The target is a HEAT repeat domain-containing protein, or possibly one domain of it. The site spans several helices and their connecting loops, and is rich in acidic residues.

Target sequence: MSCATSEAALVALDQIDRDHYADRLEAVLSDDHHAARRNALISLFKLRGEDVLDDAIGLAADPSDRVRKWAAHVLGGIDDDRARTTLEGLAMSDDSDIVALTARHARSVDPDRFRRRFAGALEEGDTLLPGEDLLNRQPTL

Starting antibody Fv: VH: DVQLQESGPGLVKPSQSLSLTCSVTGYSKIKSIAKNWIRQFPGNKLEWMGYIAYEEETKYNPSLKNRVSITRDTSKNQFFLKLNSVTAEDTARYYCTRWGIRFAYWGQGTLVTVSA VL: DIVMTQSQKFMSTSVGDRVSITCKASQNVFPLVAWYQQKPGQSPKLLIYSTTSRATGVPDRFTGSGSGTDFTLTINNMKSEDLADYFCQQNGRRRYTFGAGTKLELK

Backbone model:
């Protein structure tokens, strides 16, 4: 078997592993605990970028202001009219001051520049938002 | 498949309290963002009554003027509705729901009649 | 509170038609609008969330659209099993309100 065939097989196995991880994270978006939902959204944004748009929009209506805050951050990194309109709604009418403030800030930045800063922090080993416990989450206060 | 079931008295007298339980059948452990009570009046009008989230955070429809409370028992995977000071206008089919990001599970609903 | 208005209580249609059911919000709730289907004797079933996103298992002949205060559920290639009541719902302030419903009937 040639080296090219072996390399193709290794790439396919890596993609399957990433897809399984992402599928498991998608299930966690509906978890009982806000910290799990928050961390799952952040991890999915790191993995899939703008493909999380619909989930981020849905989580902008989450009962937890911690989840809504991070939905606003993620939406700020997506160049899309629905993202911008959702941020406007949060900025104008959310009952949490921190969510409204976060959304106002996210509306004022270039989505592409914001997303690159977020991705750059990940590439340099920033551990701001660890993903290891998302699939085995515990209640947090 | 997820199955939610409402249970409680089908007939309640005016001025009393209405109490309902939402249960999950089988061995399923459902995870959901919000646990809601929604009622449907004669004539099909739907009204959201409120929700409870895991951290005991609750939000209620203001039109119910603090007559409503929603609580949960995590160990039994149940949540509850209490509606105080009922009148005939509270006669409706009461649904419990569990909502996630891409799904909404509804019970089959239980009819509650408020009559003297 | 935000009022969701479905101005048509009844709509007549035929199998194979394209049907559009409209909903108007008293305030801008875009994009946090959902659509529910309810068949006789059944609970409501989620079809569309966030204005355009289909819920799990919903056929692609159901599409949602809208912006600002105006929202539409479209059924392409109408089938007999689509005869039901349809409700819009806003969730933009987590104080959910529903439209009064539109009943879809055969001509």
């Amino acid at each position: 078997m040639s080296c090219a065939t072996s390399e193709a097989a290794l790439v396919a196995l890596d993609q399957i592993d990433r897809d399984h991880y992402a599928d498991r994270l998608e299930a966690v978006l509906s978890d009982d605990h806000h910290a799990a939902r928050r961390n799952a959204l952040i991890s999915l944004f790191k993995l899939r970028g703008e493909d999380v748009l619909d989930d981020a929009i849905g989580l902008a209506a989450d009962p937890s202001d911690r989840v809504r805050k991070w939905a606003a951050h993620v939406l700020g990194g997506i160049d899309d009219d629905r993202a911008r309109t959702t941020l406007e709604g949060l900025a104008m009418s959310d009952d949490s001051d921190i969510v409204a403030l976060t959304a106002r800030h996210a509306r004022s930045v270039d989505p592409d520049r914001f997303r690159r800063r977020f991705a750059g922090a990940l590439e340099e080993g920033d551990t701001l938002l660890p993903g290891e416990d998302l699939l085995n989450r515990q209640p947090t206060l | 498949d997820v199955q939610l079931q409402e249970s409680g008295p089908g007939l309640v007298k005016p001025s009393q309290s209405l109490s309902l339980t939402c249960s999950v059948t089988g061995y399923s452990k459902i995870k959901s963002i919000a646990k809601n009570w929604i009622r449907q009046f004669p004539g099909n009008k739907l009204e959201w009554m409120g929700y409870i989230a895991y951290e005991e955070e609750t939000k209620y429809n203001p039109s119910l003027k603090n007559r409503v409370s929603i609580t949960r028992d995590t160990s039994k995977n149940q949540f509850f509705l209490k509606l105080n000071s009922v009148t005939a206008e509270d006669t409706a089919r009461y649904y419990c729901t569990r909502w996630g990001i891409r799904f909404a599970y509804w019970g089959q609903g239980t009819l509650v009649t408020v009559s003297a | 509170d935000i009022v969701m208005t479905q101005s048509q209580k009844f709509m007549s249609t035929s199998v194979g038609d394209r049907v559009s059911i409209t909903c108007k919000a008293s305030q801008n709730v875009f994009p946090l609008v959902a659509w529910y289907q309810q068949k006789p004797g059944q609970s409501p079933k989620l079809l569309i969330y966030s204005t355009t996103s289909r819920a799990t298992g919903v056929p692609d002949r159901f599409t949602g659209s809208g912006s600002g205060t105006d929202f539409t559920l479209t059924i392409n290639n109408m089938k007999s099993e689509d005869l039901a009541d349809y409700f819009c719902q806003q969730n933009g302030r987590r104080r959910y309100t529903f439209g009064a419903g539109t009943k879809l009937e055969l001509k």

Binder residues are labelled HC (heavy chain) or LC (light chain); unlabelled residues are the target's. Numbering runs sequentially along each chain. All structures and binding effects are computed, not measured. Each candidate is compared with the parent sequence, the best design so far.

What happens with leucine in place of HC Ala53, methionine in place of HC Arg102 and leucine in place of LC Phe30?

Prediction: The candidate ranks far lower. In the parent, HC Ala53 touches Pro63, HC Arg102 forms salt bridges with Glu26 and Asp55, and LC Phe30 lies against Arg82 and Thr85. Losing the charge could be costly, but the candidate cannot be placed reliably, so the cause stays open.

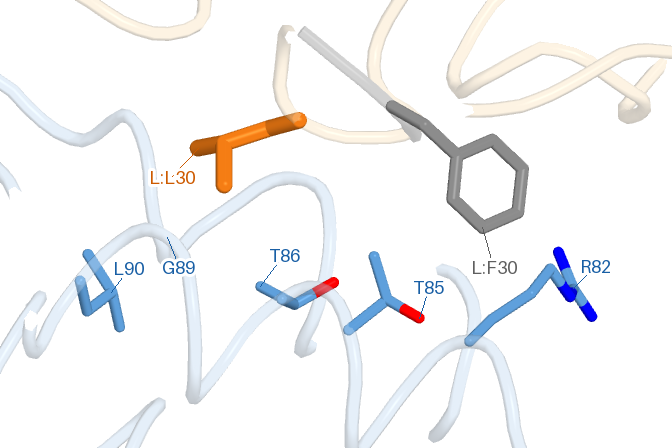
Leucine in place of LC Phe30, overlaid on the parent's pose near Arg82 and Thr85, with the old side chain gray, the new one orange and target residues blue. Dashes in these pictures mark polar contacts in a single prediction; the description keeps to bonds found in a majority of the models.

How about methionine in place of HC Tyr54, leucine in place of HC Glu55 and tyrosine in place of LC Ser53?

Prediction: A much weaker binder is expected. The parent's HC Tyr54 rests on Asp32 and His33, HC Glu55 hydrogen-bonds to His34, and LC Ser53 to Asp54. Leucine's side chain cannot hydrogen-bond, though with no trustworthy structure that explanation is tentative.

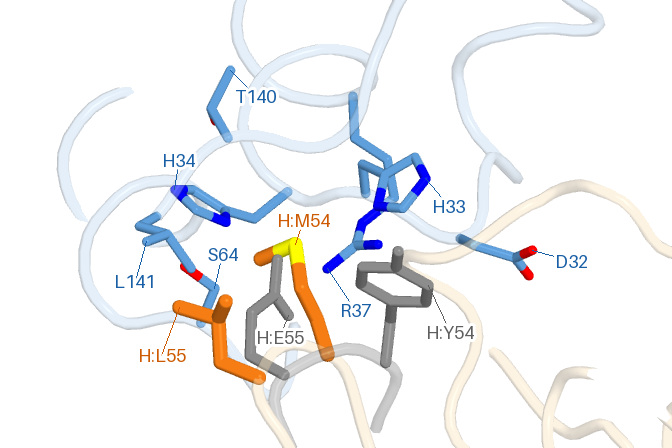
Methionine in place of HC Tyr54 and leucine in place of HC Glu55, overlaid on the parent's pose near Asp32, His33 and His34.

What comes of lysine in place of HC Arg102, tyrosine in place of HC Phe103 and leucine in place of LC Pro31?

Prediction: The swaps are predicted to improve binding. Lysine keeps the Glu26 salt bridge, though not the one to Asp55, and tyrosine stays against Ser30. LC position 31 trades Ile57 and Thr86 for Arg82 and Thr85, while LC Phe30 leaves Arg82 and reaches Glu88 and Gly89. This LC loop may now fit the helix better, but no swap is tested alone. All three enter the parent sequence.

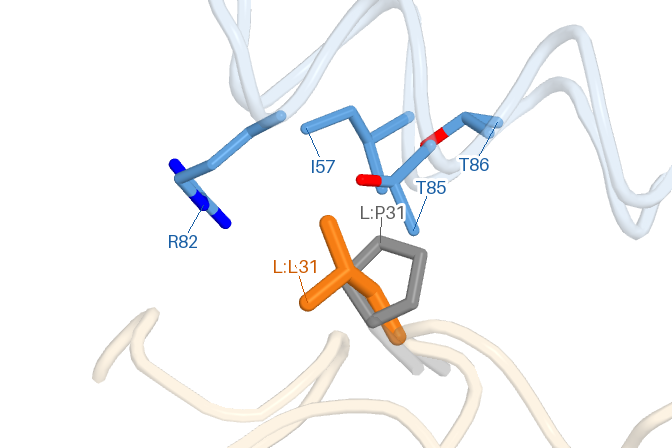
Leucine in place of LC Pro31, with Ile57, Arg82, Thr85 and Thr86.

How does the design fare with asparagine in place of HC Lys31, proline in place of HC Gly100 and isoleucine in place of LC Thr52?

Prediction: The predicted loss is large. In the parent, HC Lys31 meets Asp31, HC Gly100 grazes Ser30 and LC Thr52 hydrogen-bonds to Arg82. The swaps remove a charge, constrain a loop backbone and delete a hydroxyl. Any could matter, and no dependable pose emerges to distinguish them.

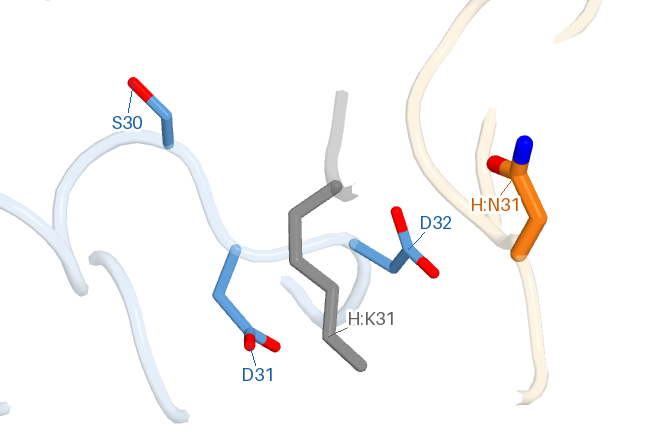
Asparagine in place of HC Lys31, overlaid on the parent's pose near Ser30, Asp31 and Asp32.

What about methionine in place of both HC Ala34 and LC Arg94?

Prediction: This pair is predicted to destabilize the complex. LC Arg94 sits near the like-charged Arg68, but it also bridges to Asp94 and Asp95 and covers Ala61 and Pro63. Its replacement holds no lasting contact. Closer packing of HC Met34 on Pro63 and new polar contacts to Asp54 and Asp55 apparently do not compensate.

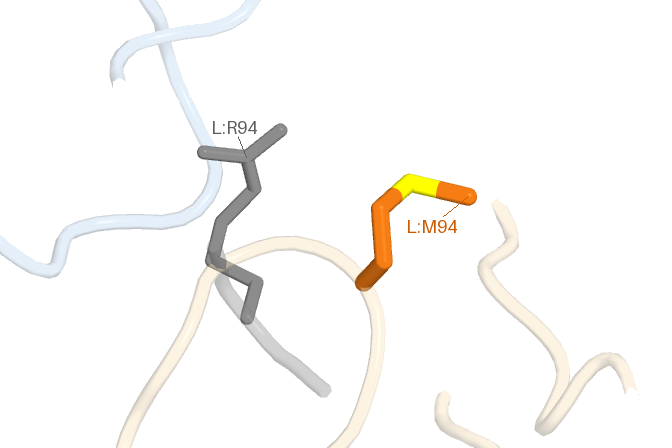
Methionine in place of LC Arg94, with the old binder overlaid on the new pose and no target residue near enough to draw.

What follows from asparagine in place of HC Ser32 and leucine in place of LC Thr52?

Prediction: Binding is predicted to be severely impaired. HC position 32 keeps its backbone hydrogen bond to Ser30 but loses the one to Asp32. LC Leu52 merely leans on Arg82, where threonine forms a hydrogen bond. Each swap thus removes a polar link, and either may contribute.

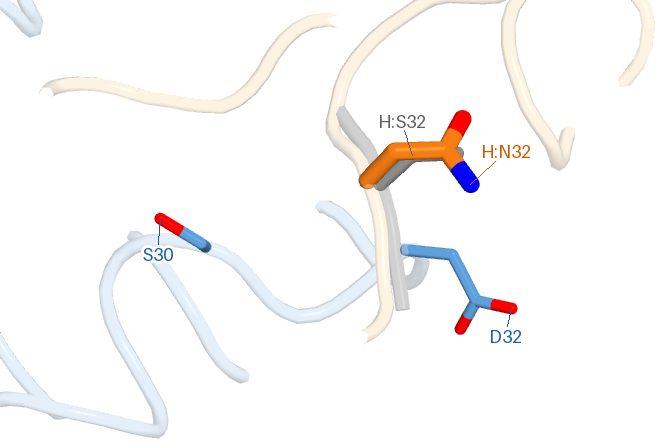
Asparagine in place of HC Ser32, beside Ser30 and Asp32.

And threonine in place of HC Ser32, with asparagine in place of HC Tyr54?

Prediction: The candidate ranks much lower. HC Asn54 gains a hydrogen bond to the Asp32 backbone but gives up the ring's contact with His33. Threonine, like asparagine at HC position 32, retains the Ser30 bond and loses the Asp32 bond. Perhaps a larger side chain shifts this backbone out of position.

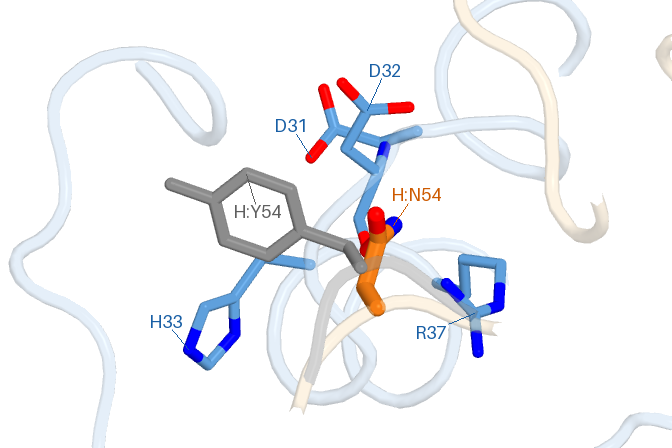
Asparagine in place of HC Tyr54, near Asp32 and His33.

What do phenylalanine in place of LC Leu32 and asparagine in place of LC Arg93 do?

Prediction: The candidate is expected to be a stronger binder. The leucine only brushes Ile57 and Ala61, whereas the broader ring settles against Ala60, Ala61 and Thr86. LC Asn93 replaces simple contact with Ser93 by hydrogen bonds to the backbone of Ser93 and Asp95. HC Lys102 also reaches Asp55. Better filling and better bonding may both help, and both swaps are kept.

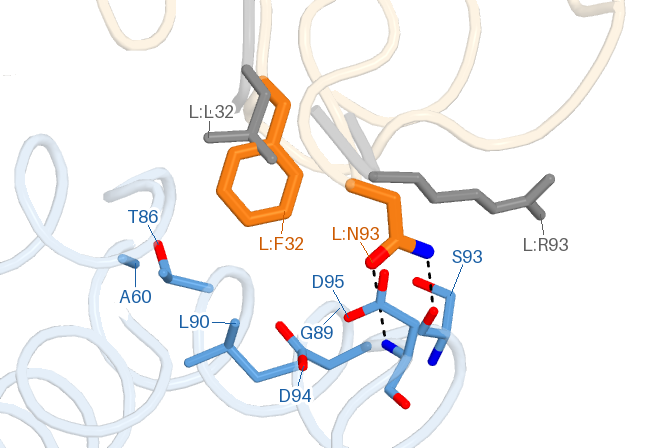
Phenylalanine in place of LC Leu32 and asparagine in place of LC Arg93, with Ala60, Thr86, Ser93 and Asp95.

Where do threonine in place of HC Ala53 and leucine in place of LC Gly92 lead?

Prediction: Together they are predicted to stabilize the complex. Threonine packs against Pro63, which alanine scarcely reaches, and leucine meets Ser93, where glycine offers no stable contact. Nearby, LC Asn93 adds packing with Asp95 and LC Arg94 with Ala61. The extra bulk plausibly fills gaps, and both swaps join the parent sequence.

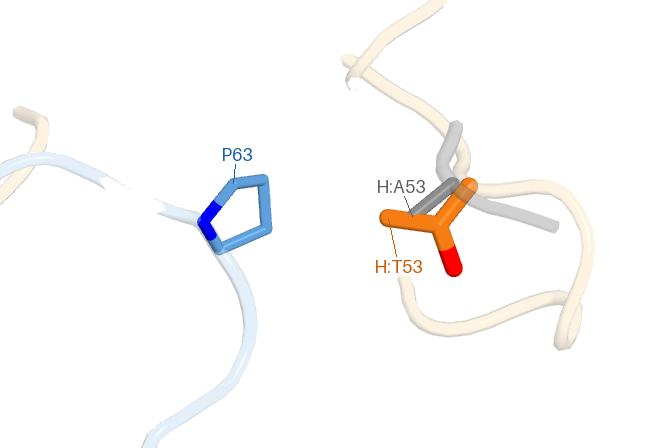
Threonine in place of HC Ala53, beside Pro63.

What is the effect of arginine in place of HC Lys31 and leucine in place of LC Arg94?

Prediction: The ranking is essentially unchanged, and the parent stays. HC Arg31 preserves the Asp31 salt bridge and adds contact with Ala27 and Ser30. LC Leu94 forfeits the bridges to Asp94 and Asp95 but escapes the repulsion from Arg68 and, unlike the earlier methionine, still covers Ala61 and Pro63. Gains and losses may cancel, so those bridges need not be indispensable.

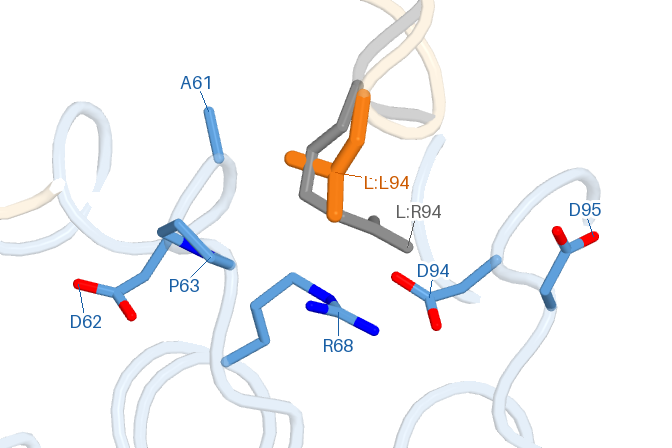
Leucine in place of LC Arg94, among Ala61, Pro63, Arg68, Asp94 and Asp95.

What happens with lysine in place of LC Phe30 and leucine in place of both LC Thr52 and LC Asn91?

Prediction: A weaker binder is expected. Lysine gains a salt bridge with Glu88 but loses the ring's contact with Met92. LC Leu52 again cannot hydrogen-bond to Arg82, and LC position 91 loses its faint touch on Ala61. A new charge pair evidently does not guarantee a gain.

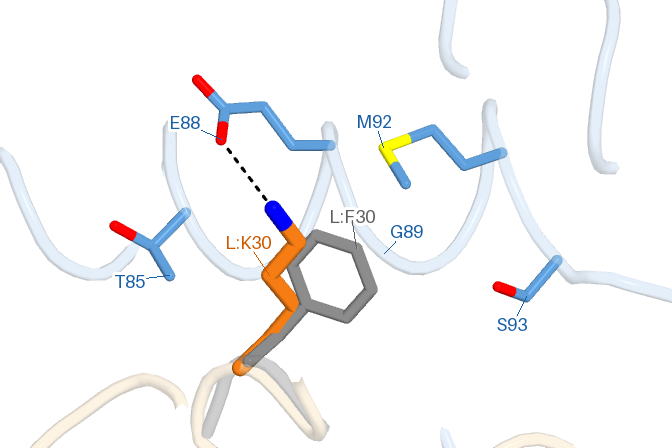
Lysine in place of LC Phe30, with Thr85, Glu88, Gly89 and Met92.

How about leucine in place of HC Ile33, glutamine in place of HC Tyr51 and leucine in place of HC Tyr103?

Prediction: The result is a predicted loss. HC Leu33 keeps Arg37 and Pro63 but drops Ser30, as does HC Leu103, and glutamine hardly reaches Pro63, where tyrosine packs. HC Ile101 also slips from Asp55 and Gly58. Thinner packing across the site is a likely cause.

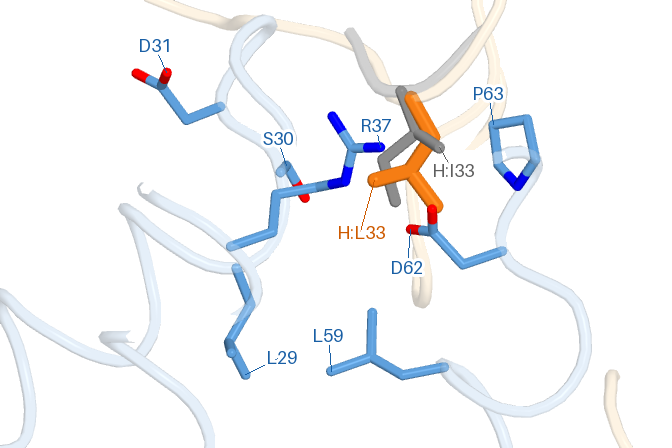
Leucine in place of HC Ile33, near Ser30, Arg37 and Pro63.

What comes of phenylalanine in place of HC Gly100 and asparagine in place of LC Ser53?

Prediction: The candidate ranks lower. Both swaps turn glancing contacts into closer ones: the ring packs on Ser30, and asparagine hydrogen-bonds to Asp54 and Arg82. However, HC Tyr103 loses Ser30 and HC Ile101 loses Asp55. The bulky ring may displace its loop neighbors, though the contacts do not settle this.

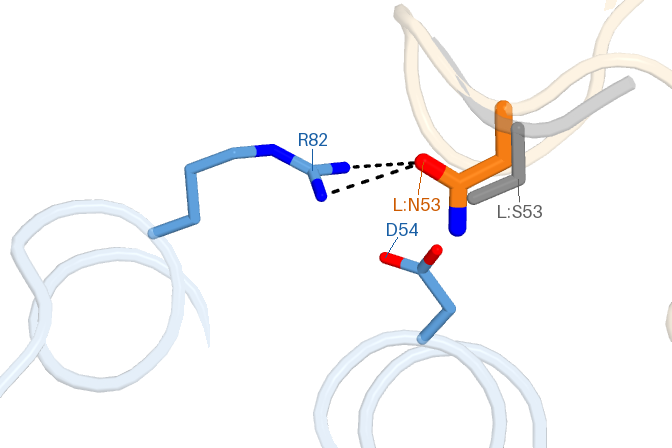
Asparagine in place of LC Ser53, with Asp54 and Arg82.

What about glycine in place of HC Ile33 and histidine in place of LC Phe30?

Prediction: These swaps are predicted to impair binding. Glycine abandons Ser30, Arg37 and Pro63, while the smaller, more polar histidine ring keeps Glu88 and Gly89 but loses Thr85 and Met92. The HC Lys31 salt bridge to Asp31 also disappears. Both positions seem to benefit from nonpolar bulk.

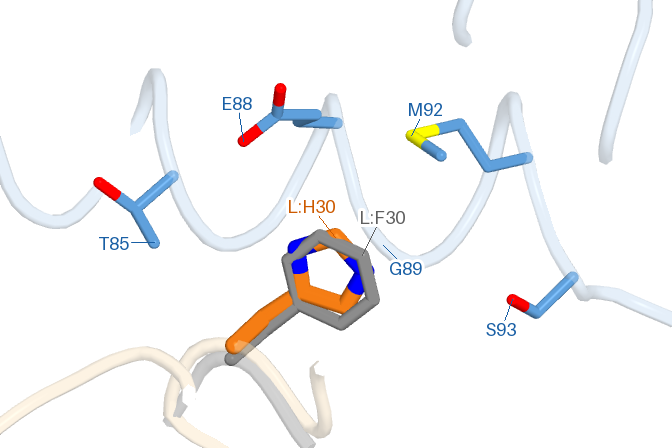
Histidine in place of LC Phe30, near Thr85, Glu88, Gly89 and Met92.

How do leucine in place of HC Tyr51 and phenylalanine in place of HC Tyr54 fare?

Prediction: Little change in binding is expected, and the parent is retained. Phenylalanine preserves the packing on Asp32 and His33, suggesting that the ring matters more than the hydroxyl. Leucine only skims Pro63, so tyrosine's fuller contact there appears dispensable.

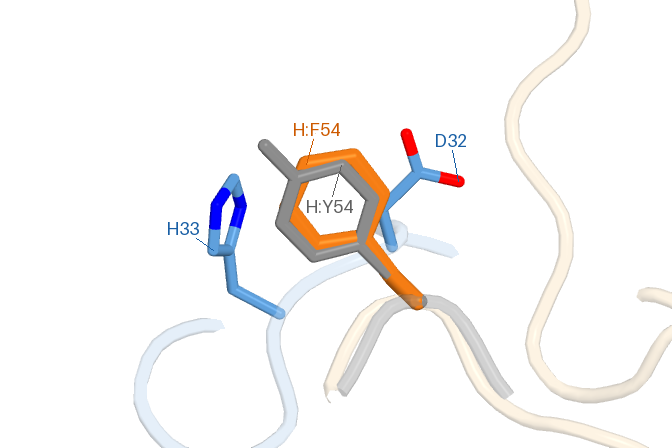
Phenylalanine in place of HC Tyr54, against Asp32 and His33.

The best design overall carries HC Thr53, HC Lys102, HC Tyr103, LC Leu31, LC Phe32, LC Leu92 and LC Asn93. It ranks far above the start, with a confidently modelled interface.

Final sequence: VH: DVQLQESGPGLVKPSQSLSLTCSVTGYSKIKSIAKNWIRQFPGNKLEWMGYITYEEETKYNPSLKNRVSITRDTSKNQFFLKLNSVTAEDTARYYCTRWGIKYAYWGQGTLVTVSA VL: DIVMTQSQKFMSTSVGDRVSITCKASQNVFLFVAWYQQKPGQSPKLLIYSTTSRATGVPDRFTGSGSGTDFTLTINNMKSEDLADYFCQQNLNRRYTFGAGTKLELK

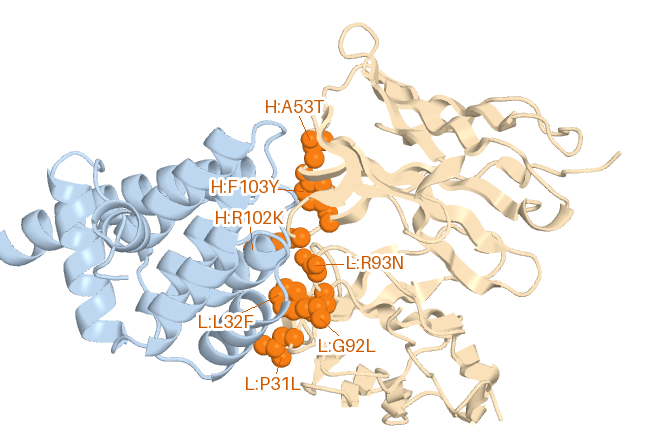
The whole final complex, with the target pale blue, the binder pale orange and side chains that differ from the start as orange spheres.

For this target, the predictions favor close packing framed by polar contacts, although every swap is judged in combination. Packing comes from HC Ile33 and HC Thr53 at Pro63, HC Ile101 near Leu59, and leucines at LC positions 31 and 92. Aromatic rings suit HC positions 54 and 103 and LC positions 30 and 32.

Positive side chains at HC positions 31 and 102 face Asp31, Glu26 and Asp55, while the unvaried HC Lys35 and HC Lys59 pair with Asp32 and Asp95. HC Ser32, HC Glu55, LC Thr52 and LC Asn93 supply hydrogen bonds. LC position 94 appears to accept arginine or leucine, both of which reach Pro63.

The predictions argue against enlarging HC Ser32 or HC Gly100, replacing HC Ile33 or LC Phe30, removing the ring at HC position 54, and making LC Thr52 nonpolar.